User: The target is a bacterial polymerase nucleotidyl transferase domain-containing protein: METPQDIERKLKAVKSYLQDEFGVEQIGYFGSFANGNYRDDSDLDVLVAFRRKIGWKFFDLKDYLESAIGRKVDLVTEGSLRKQWKQAILQQVKYV

The starting minibinder is: NDRLIRIRVNIGGVDYEYIESESELIRHRDRLQRMLDEATNVDGEMYKSIKRAFDKLVEVLAQ

The predicted pose of the binder on its target:
Amino acid sequence: METPQDIERKLKAVKSYLQDEFGVEQIGYFGSFANGNYRDDSDLDVLVAFRRKIGWKFFDLKDYLESAIGRKVDLVTEGSLRKQWKQAILQQVKYV
Amino acid sequence: NDRLIRIRVNIGGVDYEYIESESELIRHRDRLQRMLDEATNVDGEMYKSIKRAFDKLVEVLAQ
């Protein structure tokens, strides 16, 4: 089925569009796909950093990523991460 | 109806203040409602972000 390498390929293919349309500075994945415990029905945990405020387009970004990847996306920013999990997630994340 | 409404909302961990038409805010509310209805991970940070913004939209639209 779909592997982390497939996820990385899809994200790389859209990275310029994400930068231009959504102000994305950095994007990576974490969780099950980053630690190898993924299944065919696993959500993709995505961490983004922005170079500008995008407002309501944050929700458009979630929809775009789900369409581009073909699975549910749990989209978070560093500032929205719980303090107790933040360091572990930042060490785990695979940036593309 | 296109009355203008001030809203203060947190999106993706960032606070915003907008003055938007009622029609536009209804569109946002309906969209976020669909996202909540389709959610599979109600404990995730994305769900919490959607819920927070949705609740604010409901609040300001109720006047």

Where does it sit?

Expert: It covers the target helix bearing W56, F58 and F59, with D60, K62 and D63 alongside, and reaches the target's K53 to G55 loop and D74 to T77 strand. All structures and binding outcomes here are computed, not measured.

User: The first round is M35W/M46D. Both methionines touch target F59 and K62, and binder M46 also meets target F58, D74 and L75. Does the pair favour binding or disfavour it?

Expert: Disfavours it, in the prediction. Binder W35 adds contact with target D63. Binder D46 forms a salt bridge with target K62, but leaves the phenylalanines and sits near target D74. Charge repulsion may contribute, though the mutations aren't separated.

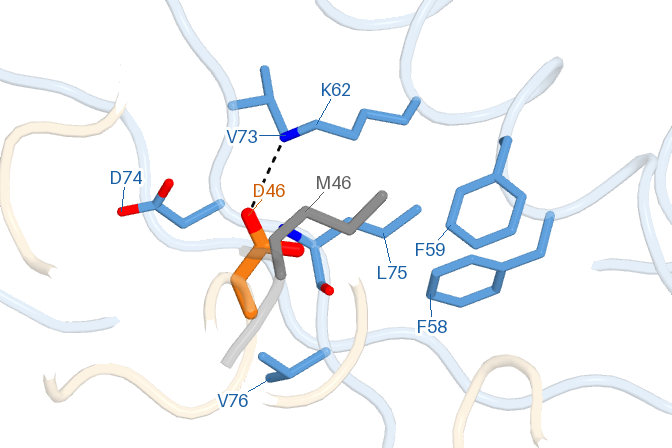
M46D among target F58, F59, K62 and D74, with the old side chain gray, the new one orange and target residues blue. Only one of the repeated predictions is pictured each time, with dashes for its possible hydrogen bonds; the text follows the consensus of the predictions, so the two can differ.

User: Binder E20, on the second strand, hydrogen-bonds to target W56. Is E20I likely to harm binding?

Expert: No, likely neutral, so the starting sequence remains the working design. Isoleucine only grazes W56, suggesting that the hydrogen bond is dispensable.

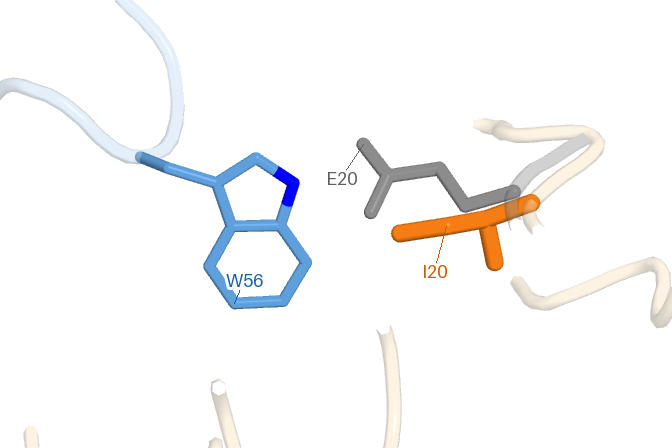
E20I beside target W56.

User: Binder I11, on the first strand, nestles against target G55, W56, F58 and F59. Does I11V compromise binding?

Expert: Yes, the predicted loss is large. Valine keeps the aromatic contacts but no longer reaches G55. Isoleucine's extra carbon probably completes a close fit.

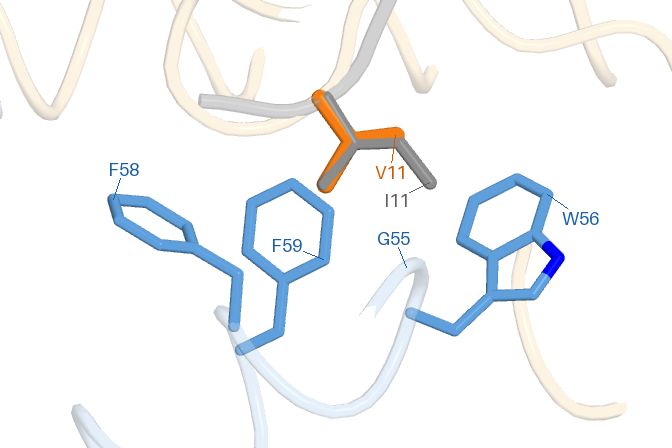
I11V against target G55, W56, F58 and F59.

User: Binder G12, in a loop, and M46, in the second helix, make backbone hydrogen bonds to target T77 and D74 respectively. Does G12A/M46S favour binding or disfavour it?

Expert: Favours it, as modelled, and both join the working design. The backbone bonds survive, and alanine gains contact with target F58, while serine gives up methionine's hydrophobic contacts. The added methyl may fill a small gap, but either mutation could be responsible.

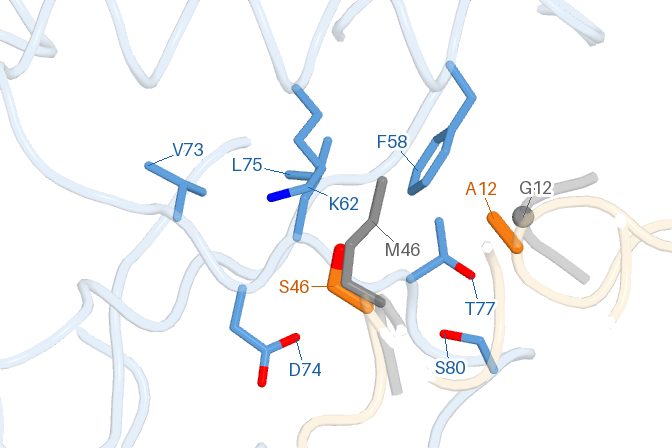
G12A/M46S near target F58, D74 and T77.

User: Binder Y16 lies against target K53 and G55, bonding to the latter's backbone, while binder M35 touches target F59 and K62. Is Y16F/M35Q likely to be harmful?

Expert: No, likely neutral, and neither is kept. Phenylalanine retains the packing without the bond, and glutamine trades packing for hydrogen bonds to target D63 and the F59 backbone. The gains and losses may cancel.

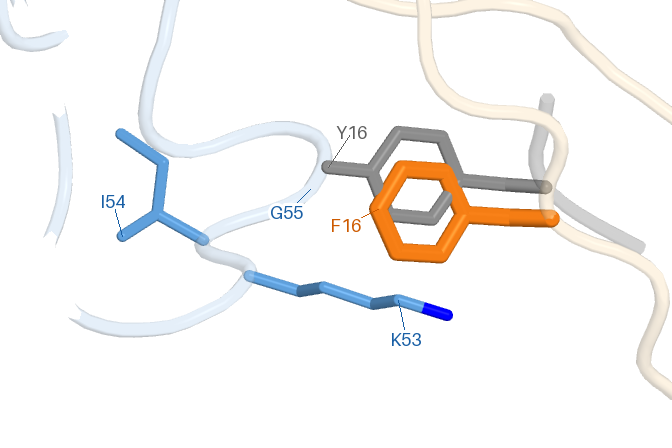
Y16F beside target K53, I54 and G55.

User: Binder V9 rests on target W56, and binder E45 now forms a salt bridge with target R82. Does V9S/E45Y compromise binding relative to the working design?

Expert: Yes, severely, by prediction. Tyrosine gains contacts with target V76 and L81, but serine scarcely reaches W56. Losing hydrophobic cover on that ring is a plausible cause, though this round alone can't establish it.

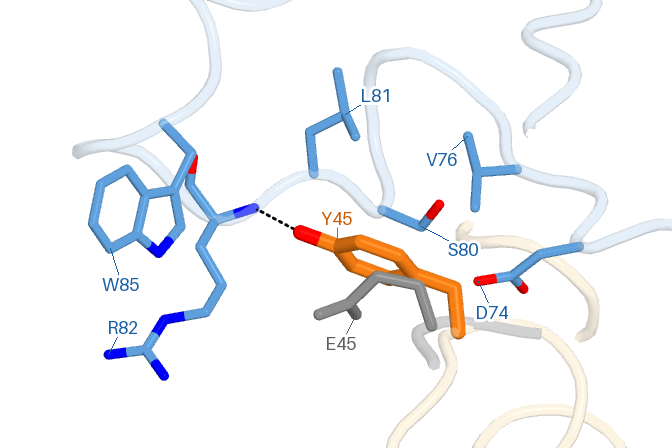
E45Y near target D74, V76, L81 and R82.

User: In the binder's loops, A12 touches target F58 and T40 hydrogen-bonds to target D43. Does A12F/T40A favour binding or disfavour it?

Expert: Disfavours it, computationally. Phenylalanine adds contacts with target F59, V76 and S80, while alanine loses the D43 bond. That loss may outweigh the extra packing, but the contacts don't settle the cause.

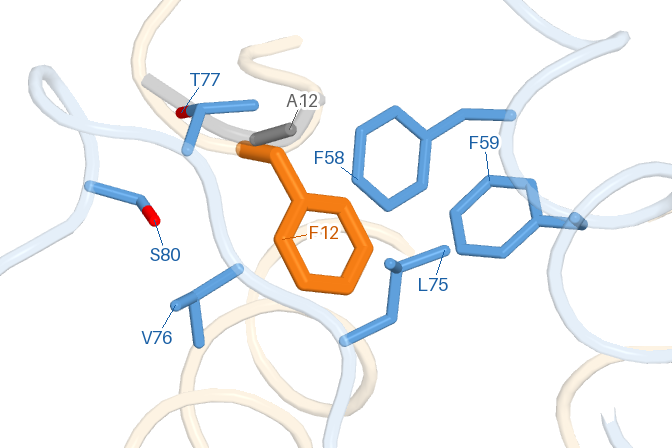
A12F among target F58, F59, V76, T77 and S80.

User: Is E45Y alone, giving up the salt bridge to target R82, likely to be harmful?

Expert: No, likely beneficial, and it enters the working design. Tyrosine lies against target V76, S80 and L81, with hydrogen bonds from its backbone to target D74 and to the backbone of target R82. A broad ring with a polar tip seems to suit this mixed surface. That also points to V9S as the liability in the earlier pair.

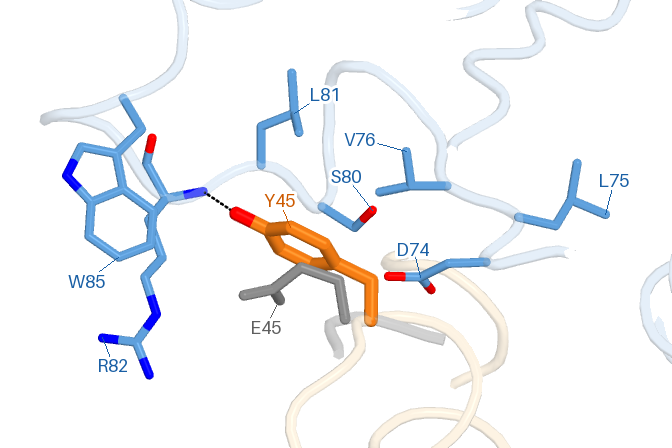
E45Y beside target V76, S80, L81 and R82.

User: Does E20L, removing the glutamate's hydrogen bond to target W56, compromise binding?

Expert: No, it's predicted to match the working design, which keeps E20. Leucine settles against W56, so this position seems to tolerate either polar or hydrophobic contact.

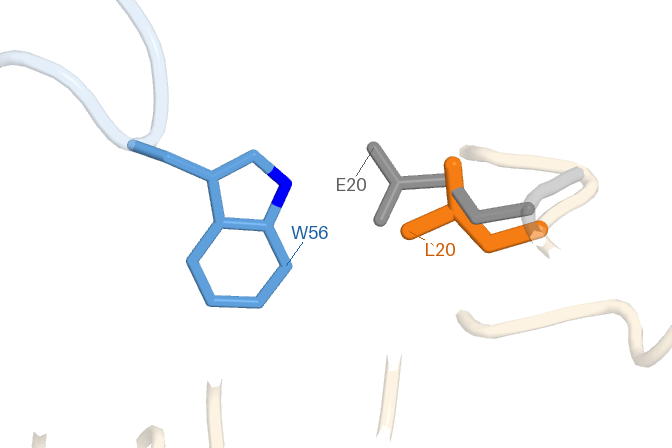
E20L beside target W56.

User: Binder I11 sits among the target's aromatic residues, while binder S49 only brushes target F58 and F59. Does I11W/S49E favour binding or disfavour it?

Expert: It's predicted to disfavour it strongly. No reliable bound arrangement emerges, so the new contacts are unknown. Tryptophan may be too bulky, and glutamate may bring an unwelcome charge to a hydrophobic patch.

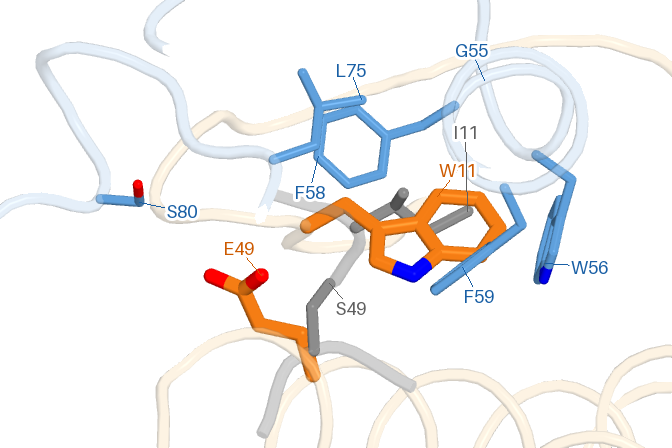
I11W/S49E near target G55, W56, F58 and F59.

User: Binder H28, on the first helix, touches target W56, and binder S49 still skims the phenylalanines. Is H28R/S49V likely to be harmful?

Expert: No, likely beneficial, and both are carried forward. Arginine keeps the W56 contact, valine packs against target F58 and F59, and binder R31 regains a salt bridge with target D63. Better hydrophobic coverage is a reasonable explanation, although some polar contacts disappear elsewhere and neither mutation is isolated.

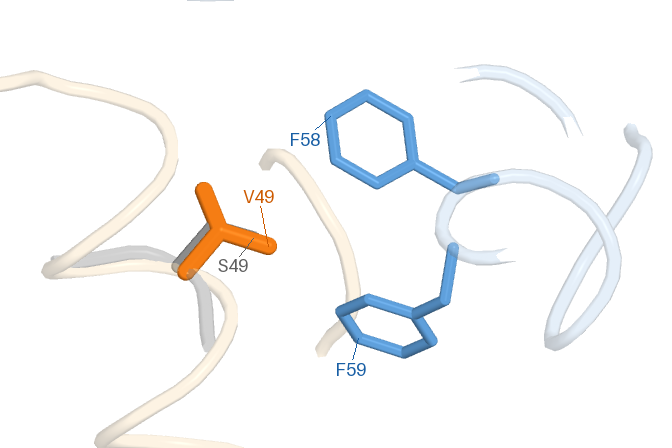
S49V against target F58 and F59.

User: Binder A53, on the second helix, touches target F59. Does A53Y compromise binding?

Expert: Yes, the computed setback is large. Tyrosine reaches target W56 and F59, but binder V9 and I11 lose their contact with W56, and binder R31 no longer packs against F59. The large ring probably wedges its neighbours away.

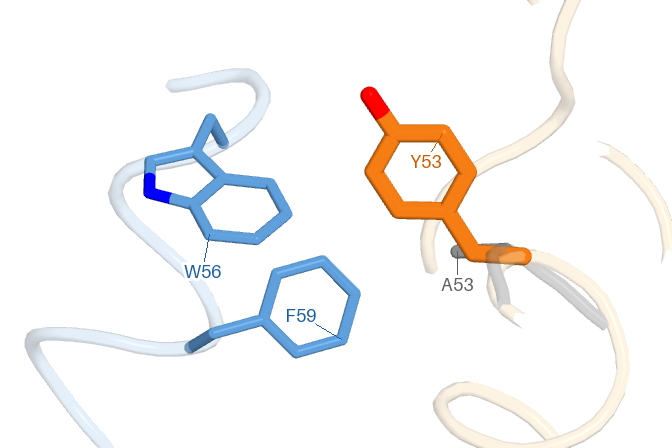
A53Y beside target W56 and F59.

User: Binder I7 hardly reaches target W56, and binder G44 hardly reaches target D74. Does I7V/G44S favour binding or disfavour it?

Expert: Neither, it seems from the prediction, so neither stays. Valine has no consistent target contact, while serine meets D74. Both positions appear peripheral.

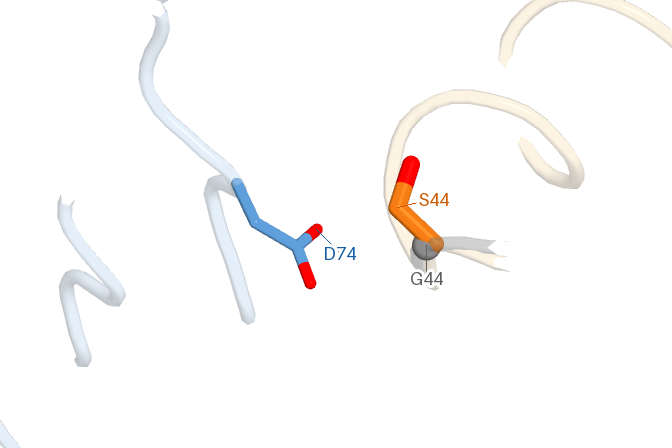
G44S beside target D74.

User: Binder Y16 still bonds to the target's G55 backbone, and binder M35 rests on target F59 and K62. Is Y16M/M35W likely to be harmful?

Expert: Yes, likely harmful. Methionine keeps contact with target K53 and G55 but lacks the bond. Tryptophan exchanges K62 for target D63, to which it hydrogen-bonds. Both rounds containing M35W fare worse, hinting that its bulk fits poorly, but each includes another mutation.

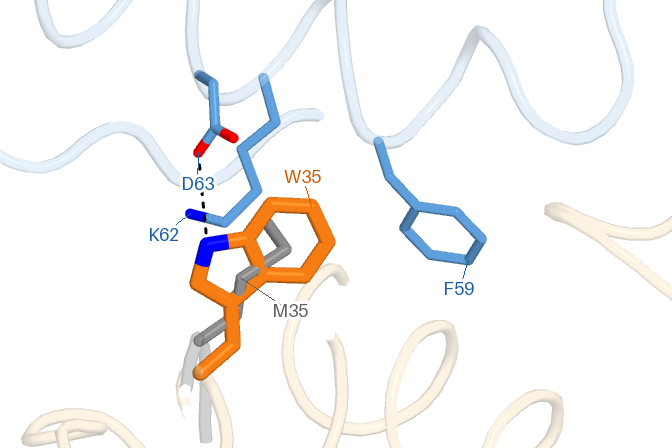
M35W near target F59, K62 and D63.

User: Binder I11 and R28 both touch target W56, with I11 also meeting target G55, F58 and F59. Does I11V/R28K compromise binding?

Expert: Yes, greatly, as modelled, and the binder can't be placed with confidence. The earlier result for I11V alone could account for this, leaving lysine's effect unknown.

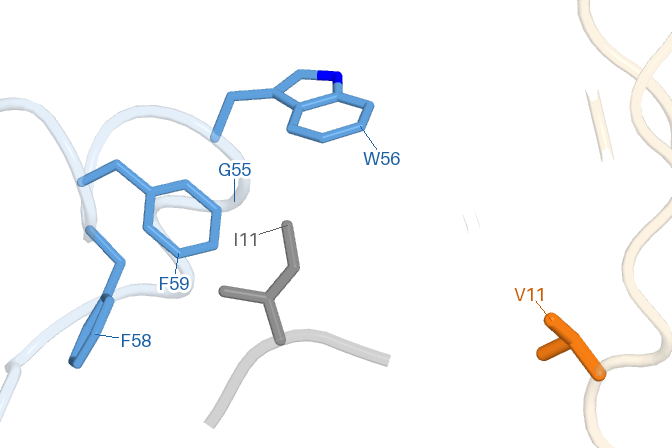
I11V laid onto the earlier design's pose, with target G55, W56, F58 and F59.

User: Binder I11 and A12 share contact with target F58. Does I11H/A12H favour binding or disfavour it?

Expert: Disfavours it heavily, in the prediction, with no trustworthy pose to inspect. A flat, polar histidine probably substitutes poorly for isoleucine, though A12H may contribute too.

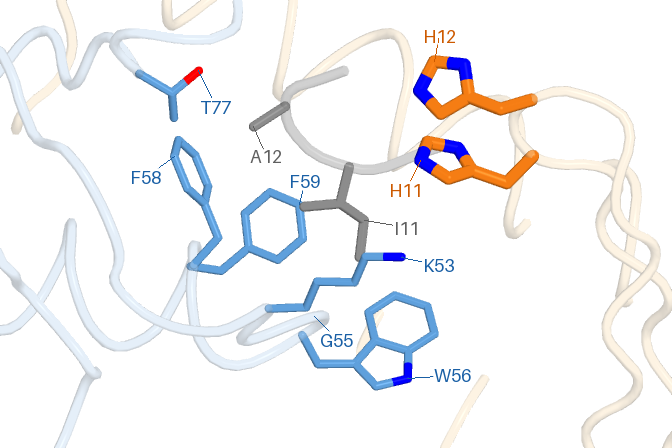
I11H/A12H laid onto the earlier design's pose, near target W56, F58, F59 and T77.

User: Binder L57, on the second helix, leans on target W56, and binder G44 grazes target D74. Is G44S/L57F likely to be harmful?

Expert: Yes, likely harmful. Serine meets D74 and phenylalanine keeps W56, but binder A53 loses target F59 and binder S46 loses packing with target L75. Since G44S appeared in a neutral pair, crowding by the ring is the likelier cause.

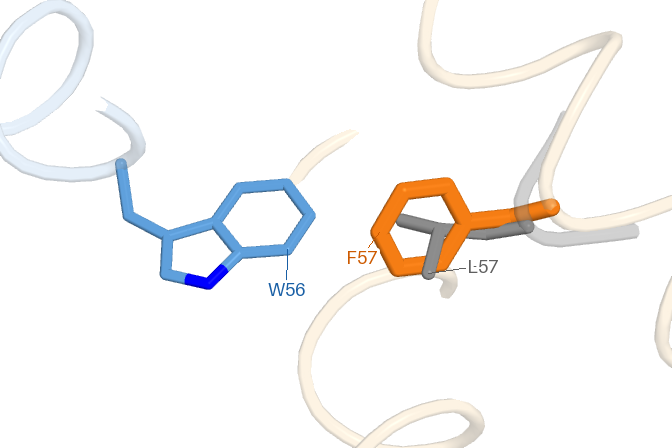
L57F beside target W56.

User: Binder A12 touches target F58, and binder V14 touches target K53. Does A12Y/V14W compromise binding?

Expert: No, it's expected to match the working design, and isn't adopted. Tryptophan keeps K53, while tyrosine adds target F50, I54 and T77, bonding to the I54 backbone. Binder Y45, however, loses contact with target L75 and its bonds to target T77 and S80, perhaps offsetting the gain.

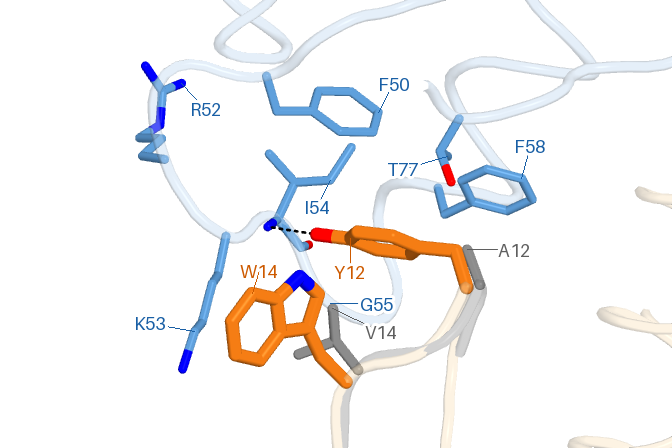
A12Y/V14W among target F50, K53, I54, F58 and T77.

User: Which design comes out best overall?

Expert: The one carrying G12A/H28R/E45Y/M46S/S49V, predicted to be far better than the start and to have a confidently modelled interface: NDRLIRIRVNIAGVDYEYIESESELIRRRDRLQRMLDEATNVDGYSYKVIKRAFDKLVEVLAQ

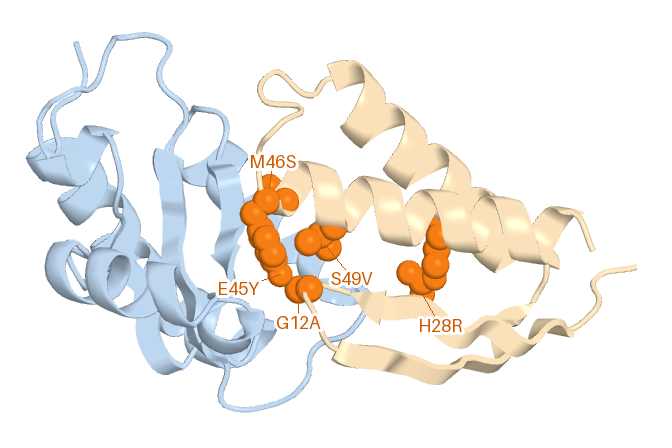
The final complex, with the target pale blue, the binder pale orange and side chains that differ from the start as orange spheres.

User: What does this target want from a binder?

Expert: The predictions favour closely fitted hydrophobic side chains around target W56, F58 and F59. Binder I11 appears central, supported by V9, L32, V49, I50, A53 and L57. Alanine suffices at binder position 12, and binder R28 also covers the tryptophan.

Around that core, they favour tyrosine at binder position 45, against target L75, V76 and S80, the only gain traced to a single mutation. In the best model, binder S46 hydrogen-bonds to the target's D74 and L75, binder R31 pairs with target D60 and D63, and binder Y16 and M35 cover the flanks. Binder position 20 is tolerant.

They argue against shortening binder I11, making position 9 polar or putting a large ring at 53. Less certainly, since the evidence comes from paired mutations, they discourage rings at binder positions 11, 35 and 57 and acidic side chains at 46 and 49. Extra contacts seem worthwhile only when the fit around the target's aromatic patch survives.